Q: The target is a dienelactone hydrolase family protein from Kurthia: MQLVGFSVGATVAWLCSEHPAVQKVLCFYGSRIRSYTNVIPKVPVQMVFGKNEKAFSPENVRIGLNEYTLVTFEIVEGAHGFANLYNQMYREQTTKRVLQQWFDLK

The starting minibinder is: GVVVIEATLKNGRFTNVTVRDAEDDDDDSARAVATVDGDTVRFPVPPKPDLVVINVDEVPDGTTIRVVRRR

This is the structural model for those sequences.
């Protein structure tokens, strides 16, 4: 099973990364992941945040996760919801690149 | 038995939960494999290579998220 989560759904996906049925995880702007940094991922996790998050600092999330070698952390241009096709702030090229890179992981 | 992942929100509700097969490009990715009951979503752990897309709207401050594995 491969998981992609958006916003709160990204936090759910992160919490699932320690379960043996999961193969890899992609998390888009999971702000609440910062409250669950004691989860130990057992599979590759890619985390992507927009630089312009208003409610929290993505860099603080990176610091809380920097010891997990299975976590790939990226901050991109954009706001919360940048990967939602129906959002005014949708960033098509960034979202397609992230998805392509994630699907290509082994 | 079926292995089920269960996620629960305190002070929140799940919306727009979708489970898709990663190798399936058509619209039947909306298969009713996930059960939503207000603050709780349950979805079976399907065989490989299934893709699960979890899209949950913003929830109020103080929301606690818990994920457990069930039989």
């Amino acid at each position: 099973m491969q998981l992609v989560g958006f916003s709160v759904g990204a936090t759910v996906a992160w919490l699932c990364s320690e379960h043996p049925a999961v193969q890899k995880v992609l998390c888009f702007y999971g702000s609440r992941i910062r409250s669950y940094t004691n989860v130990i991922p057992k599979v590759p996790v890619q985390m992507v945040f927009g630089k312009n998050e208003k409610a929290f600092s993505p860099e603080n999330v990176r610091i809380g996760l920097n010891e997990y070698t299975l976590v790939t952390f990226e901050i991109v241009e954009g706001a919360h919801g940048f990967a939602n096709l129906y959002n005014q702030m949708y960033r098509e090229q960034t979202t397609k690149r992230v998805l392509q890179q994630w699907f290509d992981l082994k | 038995g079926v292995v089920v992942i269960e996620a629960t929100l305190k002070n929140g509700r799940f919306t727009n939960v979708t489970v898709r097969d990663a190798e399936d490009d058509d619209d039947d990715s909306a298969r009713a494999v996930a059960t939503v009951d207000g603050d709780t979503v349950r979805f079976p752990v399907p065989p490989k290579p299934d893709l699960v897309v979890i899209n949950v709207d913003e929830v109020p401050d103080g929301t606690t998220i818990r994920v457990v594995r069930r039989r």

Where do they meet?

A: The structures and binding effects here are all model predictions, not experimental findings. The binder's fourth strand pairs with a target strand, binder D50, V52 and I54 making backbone hydrogen bonds to target Q2, V4 and F6. Binder L51 rests against target W102 and F103, while other nonpolar side chains cover the target helix spanning V8 to C16.

Q: What comes of mutating the binder from A to I at position 7, D to S at 57 and R to K at 69?

A: The design is a poorer predicted binder. A7, in the first strand, sat against target V12, while D57 and R69 only grazed the target. No reliable pose emerges, and no single mutation can be blamed.

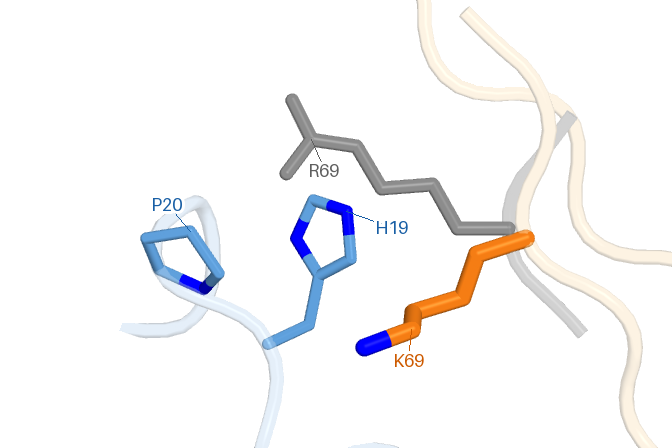
R to K at position 69 near target H19 and P20, with the old side chain gray, the new orange and the target blue. In every panel, a dashed line is a polar contact in that particular model; a bond that most other predictions lack is treated as absent in the text.

Q: And E to D at position 58 with V to I at 67?

A: This too is a poorer predicted binder. Loop residue E58 skimmed the target, and fifth-strand V67 leaned on target L15. Both mutations are conservative, and the pose is too uncertain to explain the decline.

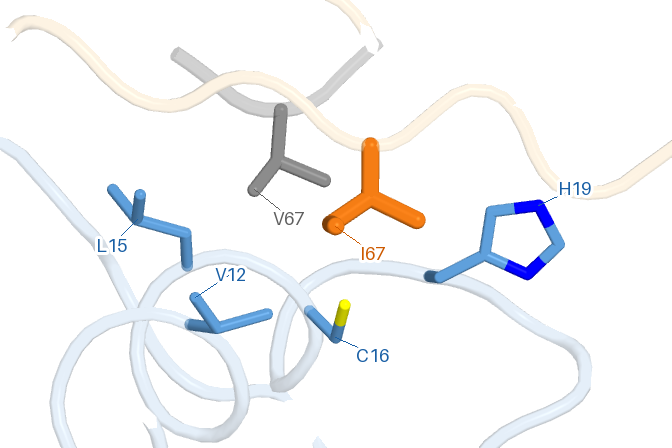
V to I at position 67, with target V12, L15, C16 and H19.

Q: What about L to Y at position 51 and V to M at 56?

A: Predicted binding is about the same, so neither is kept. Y51 retains leucine's partners. The longer M56 reaches target V12, but binder F14 loses that contact, possibly an even trade.

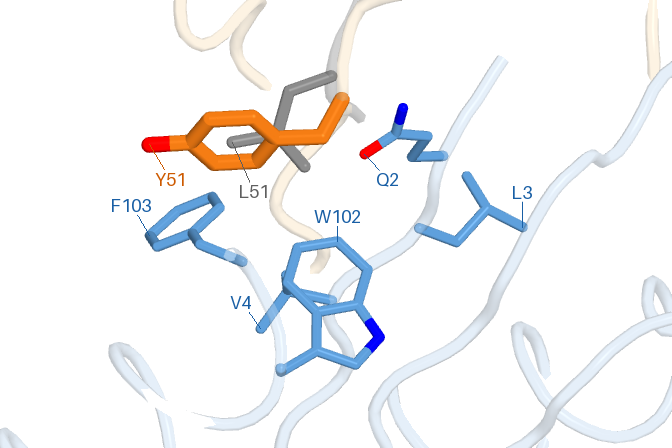
L to Y at position 51, with target Q2, W102 and F103.

Q: How does P to D at position 49 fare?

A: It leaves predicted binding essentially unchanged, and proline stays. This loop position remains peripheral, brushing target M1 instead of Q2.

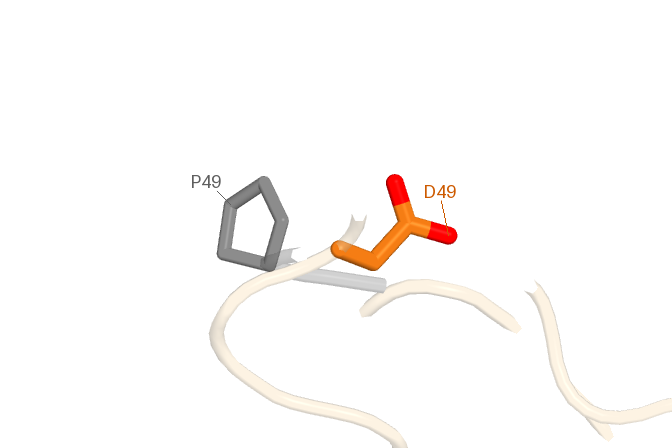
P to D at position 49, with the old binder laid onto the new pose.

Q: And P to L at position 49?

A: Leucine gives a poorer predicted binder. The design cannot be placed with confidence, and proline's faint contact with target Q2 offers no explanation.

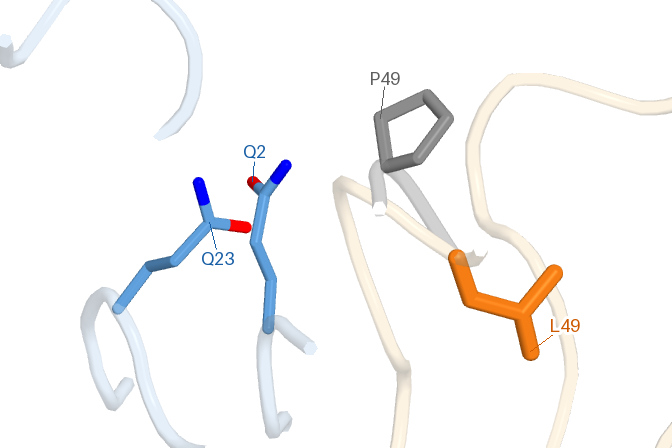
P to L at position 49, laid onto the earlier pose near target Q2 and Q23.

Q: What does E to L at position 58 do?

A: It makes a poorer predicted binder, with no dependable pose. E58 lay at the edge of target S7, V8 and H80, so leucine may put a greasy group where water favors a charged one.

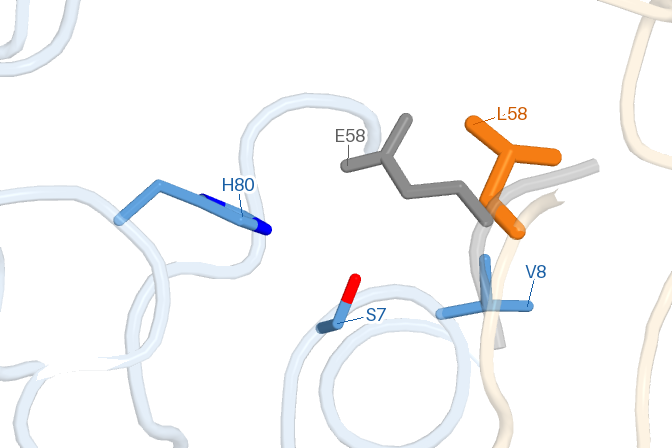
E to L at position 58, with target S7, V8 and H80.

Q: And V to I at position 52?

A: Predicted binding is comparable, and valine stays. Besides pairing with the target strand, V52 touched target M1 and L3. Whether isoleucine does likewise is unclear because its pose is uncertain.

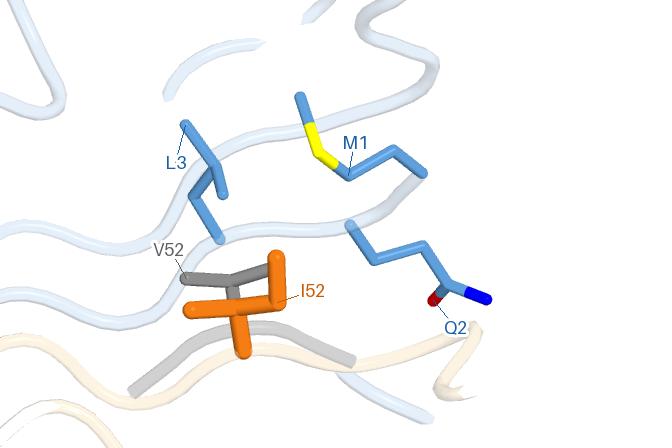
V to I at position 52, with target M1, Q2 and L3.

Q: What about L to F at position 51 with V to A at 67?

A: That pair yields a poorer predicted binder, without a trustworthy pose. Alanine may fall short of target L15, or phenylalanine may fit less well than leucine against target W102 and F103.

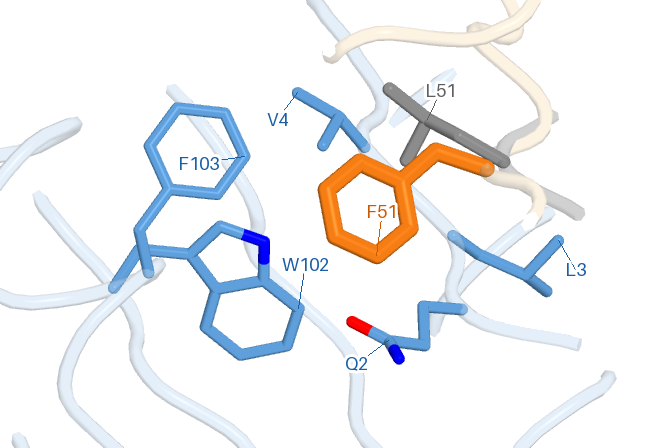
L to F at position 51, with target Q2, W102 and F103.

Q: And I to V at position 5?

A: It is a poorer predicted binder, so the start remains the current lead. First-strand I5 met target C16. A shorter side chain might loosen that contact, though no reliable pose confirms it.

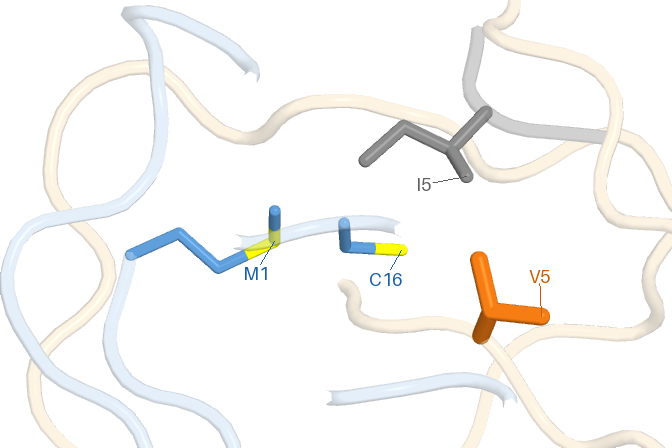
I to V at position 5, laid onto the earlier pose near target M1 and C16.

Q: What happens with F to H at position 43, V to T at 56 and V to W at 67?

A: This is a better predicted binder and becomes the current lead. The pose shifts. Whereas loop residue F43 touched target M1, H43 lies against target F6, A83 and N84 and hydrogen-bonds to Y29. Position 56 goes from packing against target V8 and G9 to bonding with their backbone, and position 67 moves from target L15 to V12. Binder R13 also gains target S35 and Y36, while L51 loses target W102. The credit cannot be divided among the mutations.

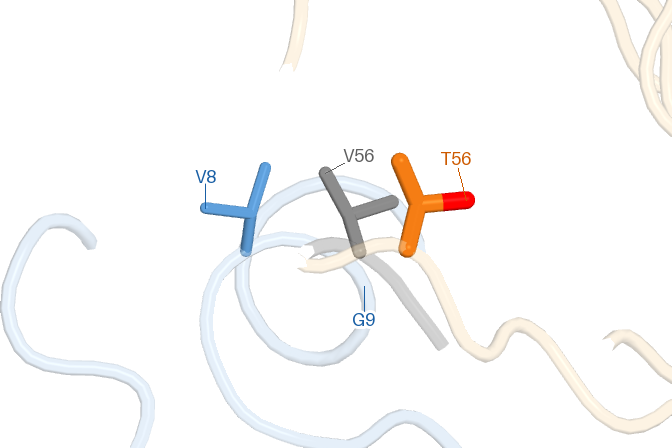
V to T at position 56, with target V8 and G9.

Q: And R to F at position 69?

A: The result is a better predicted binder, and it is carried forward. Neither side chain steadily touches the target, so the effect may be indirect. A binder loop resettles: P44 gains target F6 and T95, and P46 gains F103, while binder V41 and R42 lose contacts around target N84 to Y86.

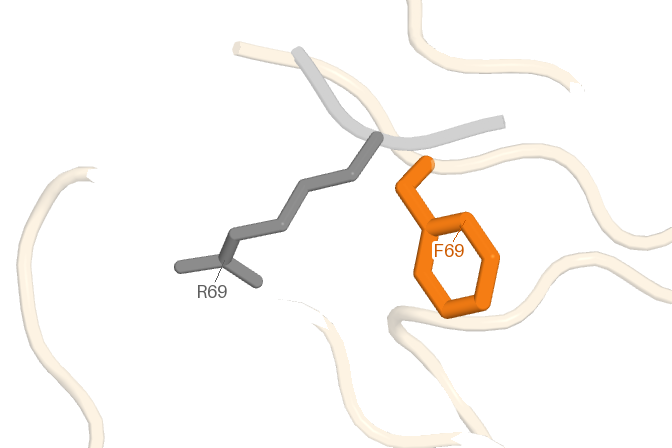
R to F at position 69, with no target residue close enough to draw.

Q: What about R to E at position 13, A to V at 22 and T to A at 56?

A: Together they make a poorer predicted binder. Second-strand R13 hydrogen-bonded to the backbone of target S35 and lay against Y36. Glutamate cannot donate such a bond and only grazes target R32. A56 loses the backbone bonds to target V8 and G9, while position 22 stays off the interface. Either loss could matter.

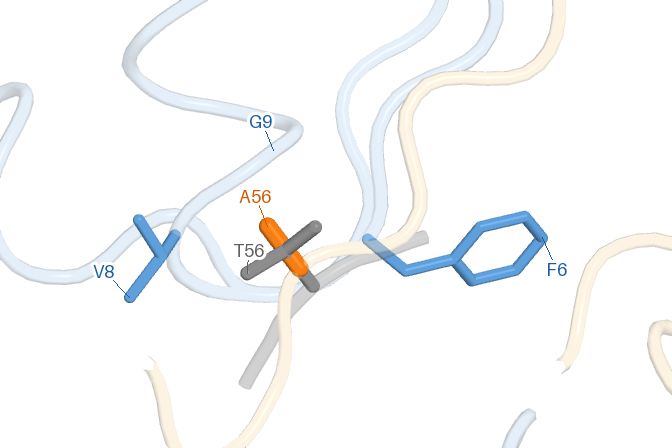
T to A at position 56, with target F6, V8 and G9.

Q: And D to H at position 50 with T to A at 56?

A: This better predicted binder becomes the current lead. H50 keeps the backbone bond to target Q2 but leaves M1, and binder R42 gains a hydrogen bond to target Y86. Here A56 retains the backbone bonds to target V8 and G9, so they do not require threonine. Which mutation helps is unresolved.

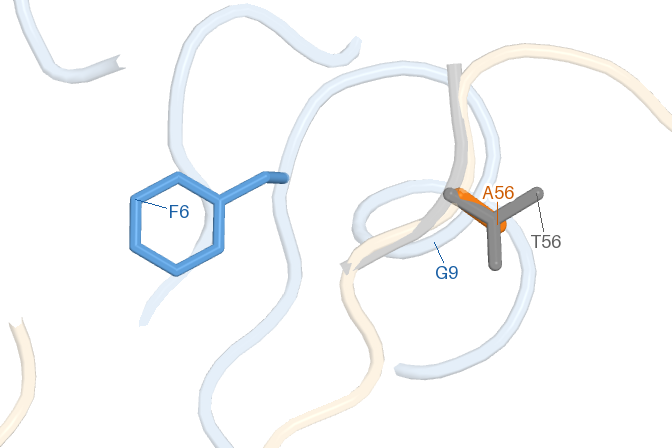
T to A at position 56, with target F6 and G9.

Q: What does P to D at position 49 do in this background?

A: It now gives a far poorer predicted binder. Neither residue has a steady target partner, and changes elsewhere, including binder V19 losing target M1, hardly explain the size of the drop. Since the mutation was tolerated earlier, proline's rigidity may matter more in the resettled loop.

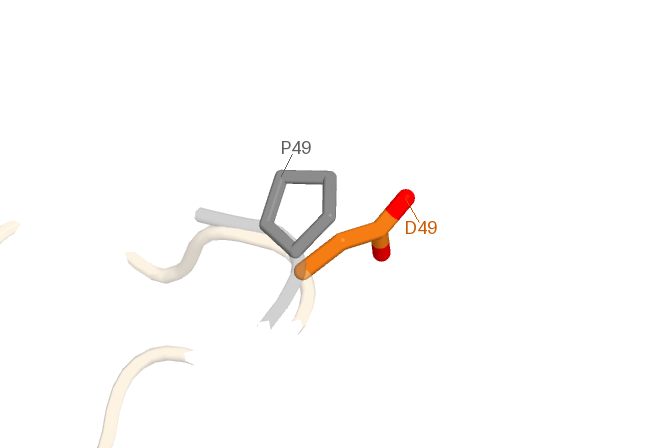
P to D at position 49, with no target residue near enough to show.

Q: And W to V at position 67?

A: Restoring valine produces a poorer predicted binder. Tryptophan reached target V12, whereas valine finds no steady partner, and binder R42 loses its bond to target Y86. This suggests that the large ring earns its place in this pose.

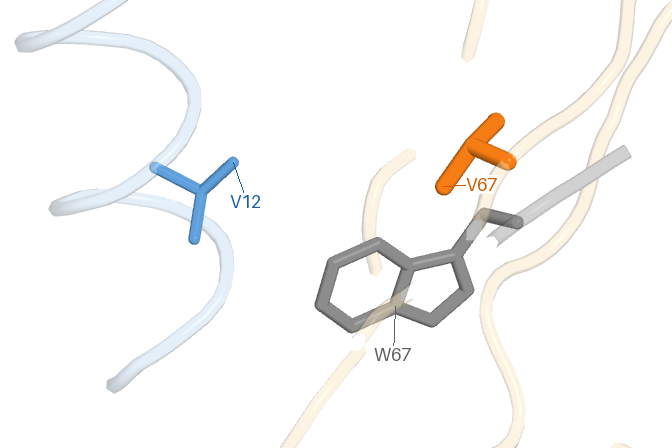
W to V at position 67, with target V12.

Q: What about V to A at position 45?

A: The design is a far poorer predicted binder, with no credible pose. Loop residue V45 nestled against target V4, F6 and L99, a hydrophobic patch that alanine is probably too small to fill.

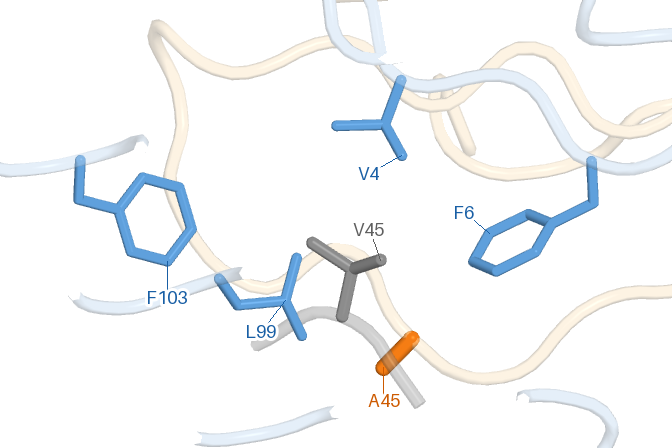
V to A at position 45, laid onto the earlier pose near target V4, F6, L99 and F103.

Q: Which design comes out best overall?

A: The current lead, carrying H43, H50, A56, W67 and F69, is a far better predicted binder than the start, though its interface is modelled with only moderate confidence. Its sequence is: GVVVIEATLKNGRFTNVTVRDAEDDDDDSARAVATVDGDTVRHPVPPKPHLVVINADEVPDGTTIRWVFRR

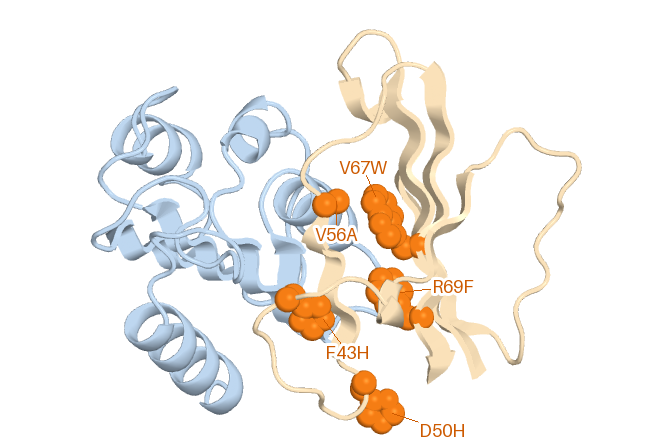
The whole final complex, with the target pale blue, the binder pale orange and side chains that differ from the start as orange spheres.

Q: So what does this target want from a binder?

A: The predictions favor backbone pairing from binder positions 50, 52, 54 and 56 to target Q2, V4, F6, V8 and G9, surrounded by nonpolar packing. The clearest side-chain preferences are valine over alanine at 45, against target V4, F6 and L99, and tryptophan over valine at 67, against target V12. Binder F14 and L51 add hydrophobic cover and R13 and R42 add hydrogen bonds, though their separate contributions are untested.

The predictions also favor P49 and F69, despite their lack of steady target contact. They argue against shrinking position 45 or 67, replacing P49, and, at least in the starting design, shortening I5 or putting leucine at 58.